Q: How does a binder grip a helix whose small and greasy side chains lie among charged ones? That is the problem posed by this site on a DUF3168 domain-containing protein, and the binder is a 92-residue miniprotein.

The target, possibly one domain of the full protein: MTFDEIRIAIESRMVAWDGVPVAYDGAPNGPSVDTAIANQEPWVRLTIQHGDSFVAGLGSEPCVRRPGLIMCQVFTKDNQGSRQAYQIADSLAAHLQFWRTGHLETLASSVQRVGPSEGNYQLNVTTPFRVG

The starting binder: SAERRRQKRKLREFLRRVKNSPLAQRFREALAENRSAEAKELAKEMLRQMMREGIDIVVLYSEYASEEEARSFGRFTPEILVRLLERALEAA

Co-folded model of the target and the binder:
Amino acid sequence: MTFDEIRIAIESRMVAWDGVPVAYDGAPNGPSVDTAIANQEPWVRLTIQHGDSFVAGLGSEPCVRRPGLIMCQVFTKDNQGSRQAYQIADSLAAHLQFWRTGHLETLASSVQRVGPSEGNYQLNVTTPFRVG
Amino acid sequence: SAERRRQKRKLREFLRRVKNSPLAQRFREALAENRSAEAKELAKEMLRQMMREGIDIVVLYSEYASEEEARSFGRFTPEILVRLLERALEAA
Repeated sequence: MTFDEIRIAIESRMVAWDGVPVAYDGAPNGPSVDTAIANQEPWVRLTIQHGDSFVAGLGSEPCVRRPGLIMCQVFTKDNQGSRQAYQIADSLAAHLQFWRTGHLETLASSVQRVGPSEGNYQLNVTTPFRVG
Repeated sequence: SAERRRQKRKLREFLRRVKNSPLAQRFREALAENRSAEAKELAKEMLRQMMREGIDIVVLYSEYASEEEARSFGRFTPEILVRLLERALEAA
């Protein structure tokens, strides 16, 4: 899989997610994310982080392994506790972990608490992947 | 490759089965009446069905994306999904 094919696979998986509005890192927010921000409703930012690619096997055509991380930043309204954010994190984990498509496989999701930040309560949901 | 050909067959079989289904009929009706939000939700449901059947969505994109969509820096969006499925169902 090329890096662009990995992007398409992960982004389409997020389109299939029946959750809150999703913004993509490096692109303008869409209307649903803009509305969620304006109304202090939950939303998520998707970022794909690639690790270093490496060669597995030394045959005439080397196999390339591509590790990476699906980063979902979950934003909920500040000063309401964390329950909604953890419920969204559970939904993301159930959707993203132990998923396989083509040569891409995901592993167990993890949650990192960021807490209050710029008027939001934030969790990060990270889902490791490997390609190859 | 053999895997790419197998995935294309799976996609074609899915499209052939679905094109006359109530889901695809409602999708085409929503498009014809410019009911964009409904068309997006119906397209997402078809996407979920393809994923449940193990169809590689990269193959849907490679087979049906326009040259402009392939060149854009746009993300994979519900709007792109709608256009892909419209073309794919028409071709089926």

A: It has to cover nonpolar surface without stranding charges away from water. All structures and binding outcomes here are computed predictions, not measurements. Each variant makes one edit to the baseline, the best design so far.

Q: The binder's loop residue Phe76 rests against the target's Ile8, Glu11, Ser12 and Val15, and its backbone hydrogen-bonds to Glu11. Would Phe76Lys hold the target more firmly?

A: No, far less firmly, by prediction. No reliable bound arrangement emerges. Lysine probably cannot replace the ring's broad nonpolar cover, even with an opposite charge nearby on Glu11.

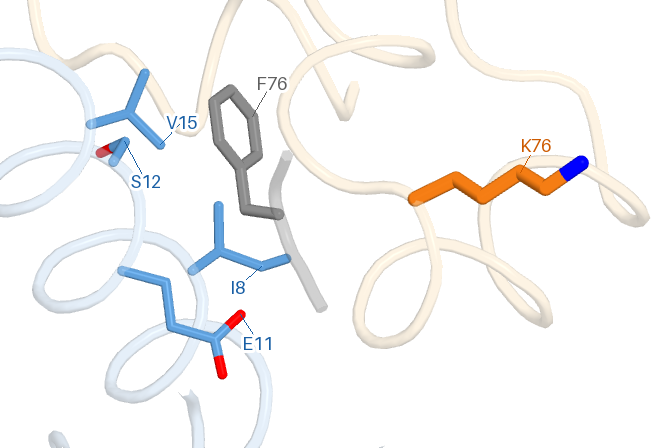
Phe76Lys laid onto the earlier design's pose, with the old side chain gray, the new one orange, and target Ile8, Glu11, Ser12 and Val15 blue. Here and below, any dashes link polar atoms that lie close in one sampled model; some don't hold up in repeat predictions, and the text doesn't count them.

Q: Val58, in the binder's fourth helix, touches target Glu5, Ile8 and Ala9. Verdict on Val58Asp?

A: Strongly detrimental in the prediction, which leaves the binder's placement uncertain. A likely cause is repulsion between the new carboxylate and Glu5.

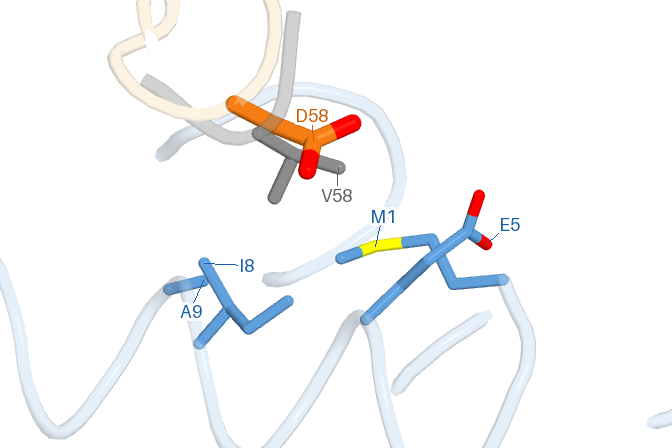
Val58Asp with target Met1, Glu5, Ile8 and Ala9.

Q: After Phe76Gln, which swaps the ring over the target helix for an amide, does the binder bind more or less avidly?

A: Much less avidly, the model suggests. Gln76 makes no lasting contact, and binder Gly74, Arg75 and Pro78 lose target Arg7, Tyr24 and Val15, respectively. The ring seems to anchor this whole stretch.

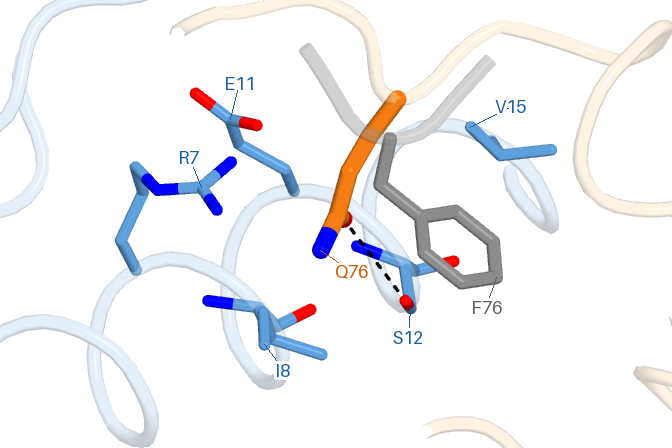
Phe76Gln with target Arg7, Ile8, Glu11, Ser12 and Val15.

Q: Would Phe76Leu, which keeps a nonpolar group facing Ile8 and Val15, give a firmer hold?

A: No, a much weaker one is predicted, with no dependable docking. Greasiness alone appears insufficient, so the ring's size and flat shape probably matter.

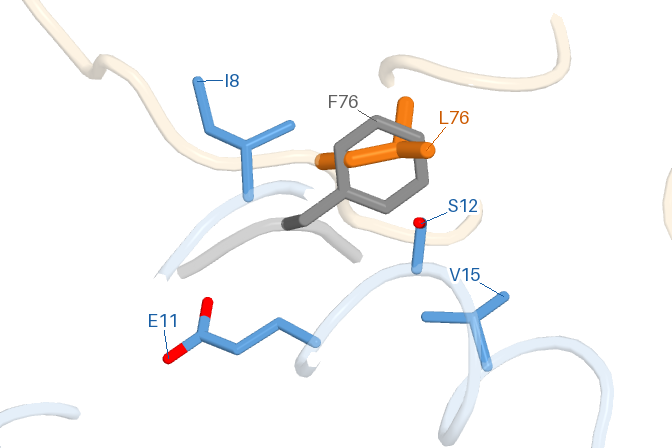
Phe76Leu with target Ile8, Glu11, Ser12 and Val15.

Q: Next door in the binder's loop, Arg75 leans on Tyr24, in a target strand. Verdict on Arg75Tyr?

A: Highly detrimental, as modelled. Tyr75 meets target Ala27 instead, while binder Thr77 takes up contact with Tyr24. The long ring may fit poorly here, though those contacts don't explain so large a drop.

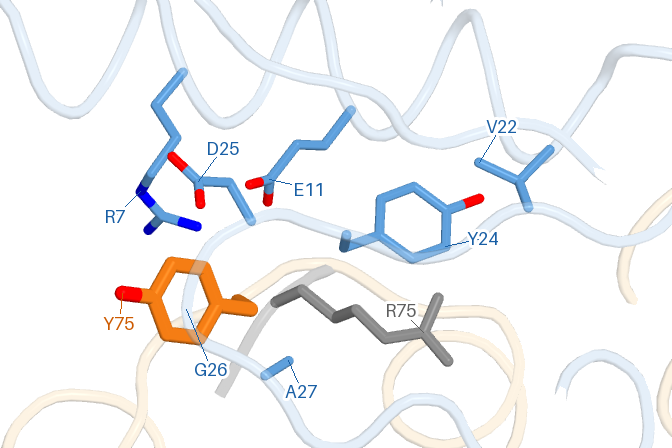
Arg75Tyr with target Arg7, Glu11, Val22, Tyr24, Asp25, Gly26 and Ala27.

Q: Phe76Ile puts a branched side chain where the ring spans Ile8 to Val15. Is binding more or less avid?

A: Less avid, in the prediction. Ile76 keeps Ile8, Glu11, Ser12 and the backbone hydrogen bond but misses Val15, suggesting too short a reach. Why it fares better than leucine is unclear.

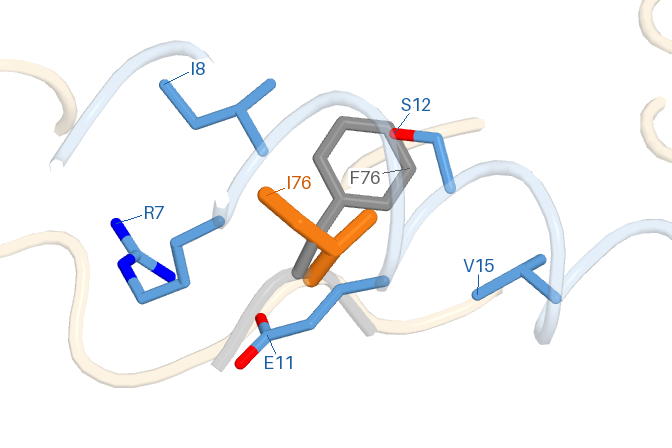
Phe76Ile with target Arg7, Ile8, Glu11, Ser12 and Val15.

Q: Tyr61, on the binder's fourth helix, lies against target Ile8. Would Tyr61Lys tighten the grip?

A: No, it is predicted to loosen it greatly, and the model cannot place the binder with confidence. Ile8 presumably needs a broader cover than a flexible, charged chain offers.

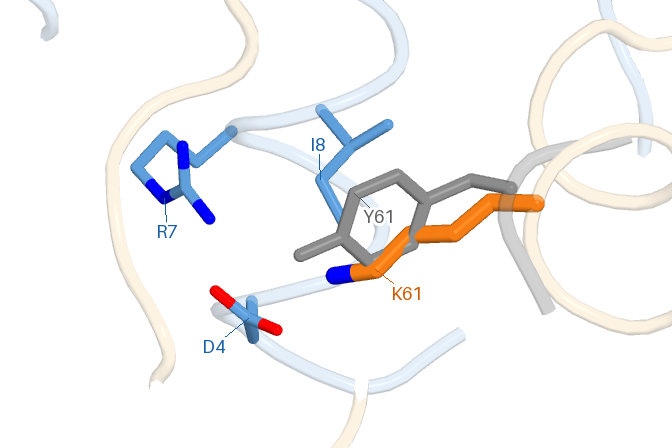
Tyr61Lys with target Asp4, Arg7 and Ile8.

Q: Leu47, in the binder's third helix, covers target Val15 and Ala16. Verdict on Leu47Gln?

A: Severely detrimental, by computation, with no trustworthy complex. Those two target side chains offer no hydrogen bonds, so burying an amide against them is probably costly.

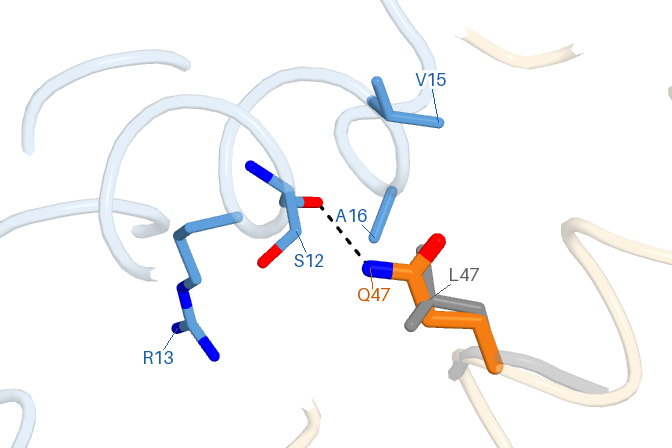
Leu47Gln with target Ser12, Arg13, Val15 and Ala16.

Q: The binder's loop residue Gly74 hydrogen-bonds through its backbone to target Arg7. Does Gly74Ala make binding more or less avid?

A: Less avid, the prediction says. Ala74 only grazes Arg7, and the bond is gone. Glycine can adopt backbone angles that alanine resists, which this loop may need.

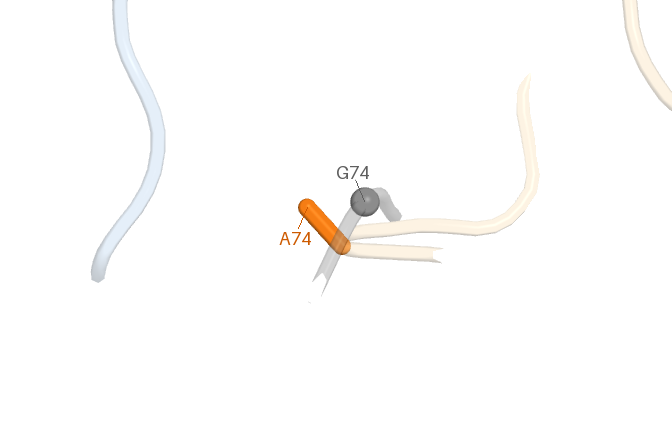
Gly74Ala, with no target residue close enough to be drawn.

Q: Would Phe76Thr, with a small hydroxyl-bearing side chain in place of the ring over Ile8 and Val15, hold on more firmly?

A: No, less firmly, as computed. Thr76 has no stable contact, and binder Gly74 loses its bond to Arg7. Threonine is probably too small to seat the loop, though the contacts don't explain why it suffers less than glutamine.

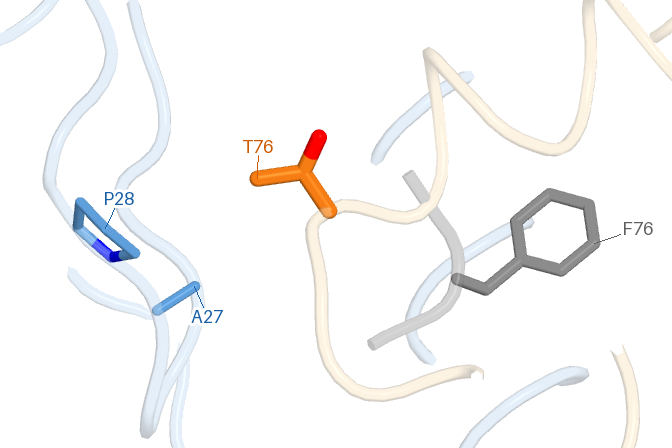
Phe76Thr, with the old binder laid onto the new pose, and target Ala27 and Pro28.

Q: Lys44, in the binder's third helix, touches target Val15. Verdict on Lys44Arg?

A: Neutral, by prediction, so the baseline keeps lysine. Arg44 retains that contact and adds hydrogen bonds to the backbone of Val15 and Trp17. Such bonds may simply replace ones made with water.

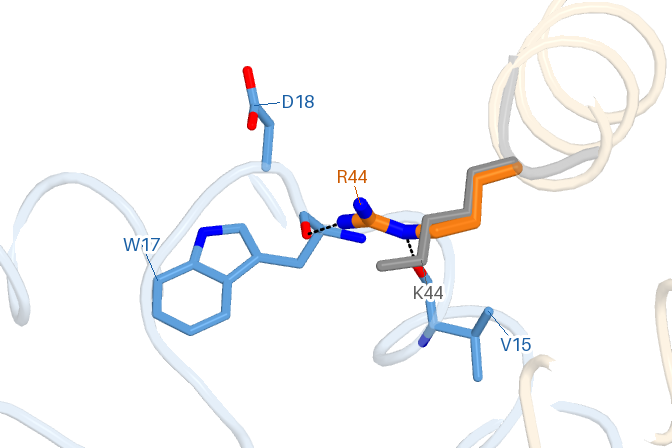
Lys44Arg with target Val15, Trp17 and Asp18.

Q: After Arg75His, at the loop position touching target Tyr24, does the binder bind more or less avidly?

A: Far more avidly, it is predicted, and this becomes the baseline. His75 stays against Tyr24 while also touching and hydrogen-bonding to target Glu11, and binder Thr77 gains Tyr24. The tyrosine variant had that Thr77 contact too, so the likelier cause is a compact ring that positions a nitrogen for Glu11.

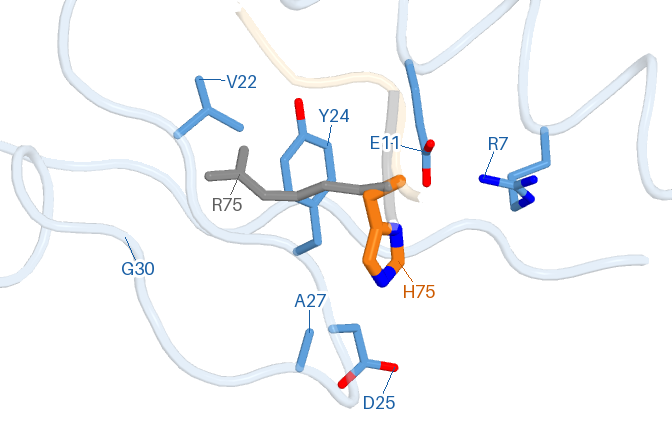
Arg75His with target Arg7, Glu11, Val22, Tyr24, Asp25, Ala27 and Gly30.

Q: With His75 in place, Phe76 still touches Ile8, Glu11, Ser12 and Val15, and its backbone bonds to both Glu11 and Tyr24. Would Phe76Thr strengthen the hold on this baseline?

A: No, the computed hold is far weaker. Thr76 keeps only Glu11, backbone bond included, and Ser12. His75 leaves Glu11 and picks up Ala27, and Thr77 loses Tyr24. The histidine's benefit apparently depends on phenylalanine seating the loop.

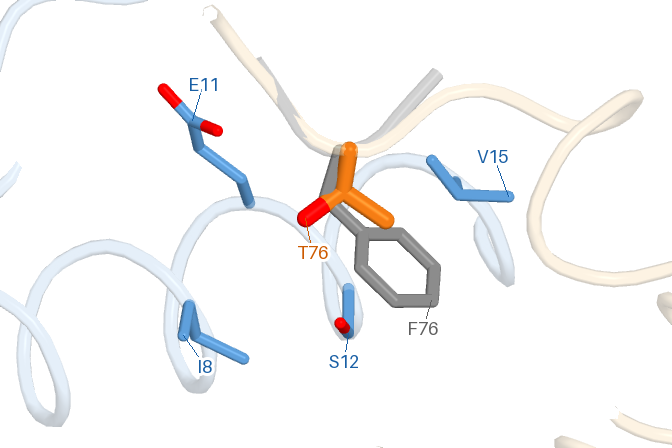
Phe76Thr with target Ile8, Glu11, Ser12 and Val15.

Q: Verdict on Leu47Lys, replacing the binder's leucine over target Val15 and Ala16?

A: Very detrimental in the model, which finds no convincing way to dock it. As with glutamine, a polar tip seems ill suited to this nonpolar patch.

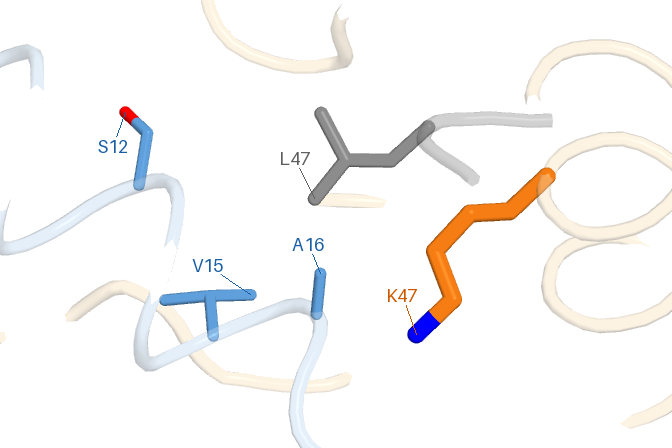
Leu47Lys with target Ser12, Val15 and Ala16.

Q: One turn along the binder's helix, Met51 lies across target Ser12, Arg13 and Ala16. Is Met51Glu more or less avid?

A: Less avid, by prediction. Glu51 forms a salt bridge with Arg13 but gives up Ser12 and Ala16. The ion pair apparently fails to repay the lost packing.

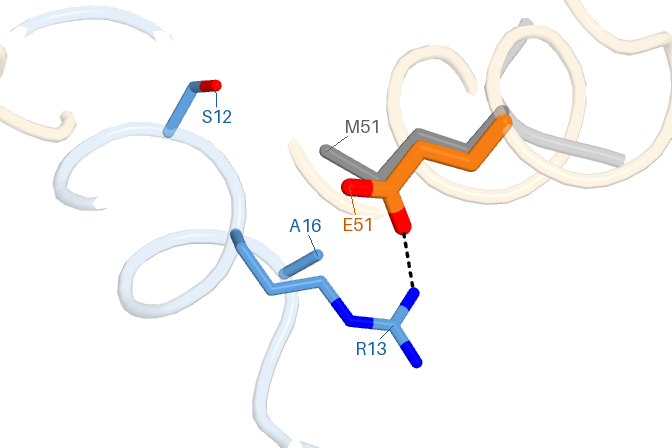
Met51Glu with target Ser12, Arg13 and Ala16.

Q: Asp56, in the loop before the binder's fourth helix, only brushes target Thr101. Would Asp56Gly bind more firmly?

A: No, far less firmly, the model indicates. Gly56 has no persistent contact, but losing so faint a touch doesn't explain the result. Aspartate often caps the start of a helix, so it may steady the one bearing Ile57, Val58 and Tyr61.

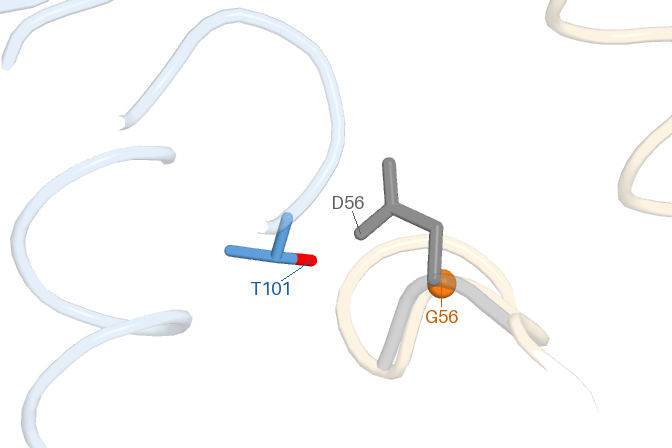
Asp56Gly with target Thr101.

Q: Verdict on Met51His, where the methionine spans Ser12, Arg13 and Ala16?

A: Heavily detrimental, as predicted. His51 touches only Arg13. Like glutamate, it loses the two small residues, which a flexible, nonpolar chain seems better able to cover.

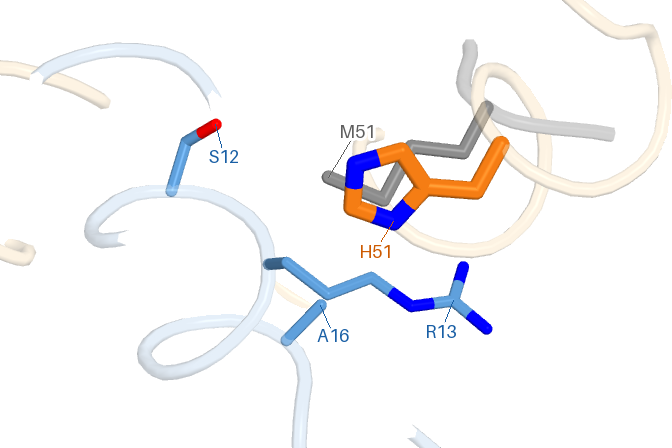
Met51His with target Ser12, Arg13 and Ala16.

Q: Pro78, in the binder's sixth helix just past the loop, sits against target Val15. Does Pro78Ile bind more or less avidly?

A: Much less avidly, the computation suggests. Ile78 scarcely reaches Val15, binder Lys44 loses Val15, and His75 loses Glu11. Proline's rigid ring probably sets the shape of the adjoining loop.

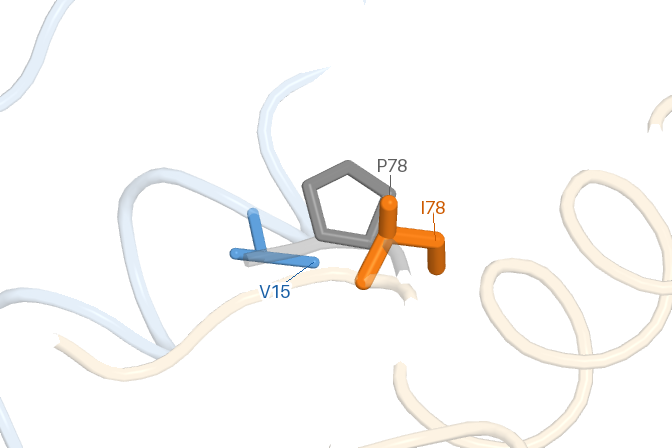
Pro78Ile with target Val15.

Q: Would Val58Asn, replacing the binder's valine against target Glu5, Ile8 and Ala9, hold more firmly?

A: Yes, more firmly by prediction, and it joins the baseline. Asn58 gives up Ala9 but keeps Glu5 and Ile8 and hydrogen-bonds to the Glu5 backbone. Aspartate is nearly the same shape, so the difference probably lies in the amide being uncharged and able to donate a hydrogen bond.

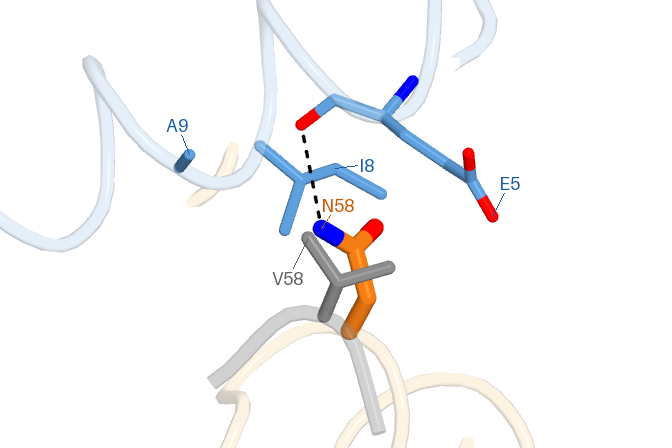
Val58Asn with target Glu5, Ile8 and Ala9.

Q: Which design comes out best overall?

A: The one carrying Arg75His and Val58Asn. It is predicted to bind far better than the start, with a confidently modelled interface.

Its sequence: SAERRRQKRKLREFLRRVKNSPLAQRFREALAENRSAEAKELAKEMLRQMMREGIDINVLYSEYASEEEARSFGHFTPEILVRLLERALEAA

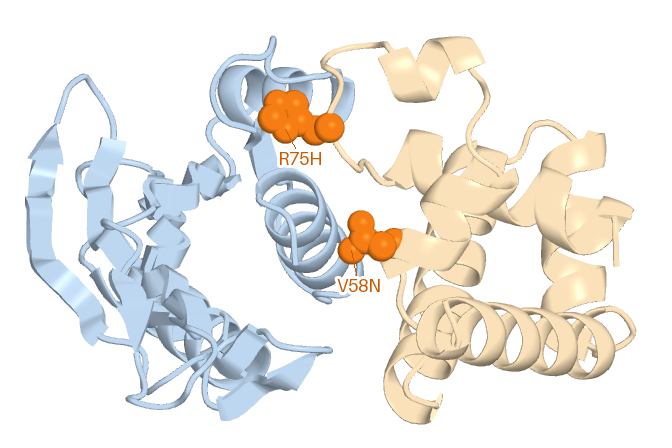
The whole final complex, with the target pale blue, the binder pale orange, and side chains that differ from the start as orange spheres.

Q: What does this target want from a binder?

A: The predictions favor well-fitted cover along the target helix from Ile8 to Ala16. On the binder, that means phenylalanine at 76 over Glu11, Ser12 and Val15, leucine at 47 over Val15 and Ala16, methionine at 51 across Ser12, Arg13 and Ala16, and tyrosine at 61 against Ile8.

At either side of that cover, they favor compact hydrogen-bonding groups: histidine at 75 for Glu11, which in the final design also bonds to the backbone of target Asp25, and asparagine at 58 for the Glu5 backbone. They also favor keeping Gly74, Pro78 and Asp56, probably for backbone shape, while position 44 accepts lysine or arginine.

They disfavor smaller side chains at 76, polar replacements at 47 and 51, lysine at 61, tyrosine at 75 and a negative charge beside Glu5. A new salt bridge or hydrogen bond is no guarantee of a predicted gain, especially when it costs existing packing.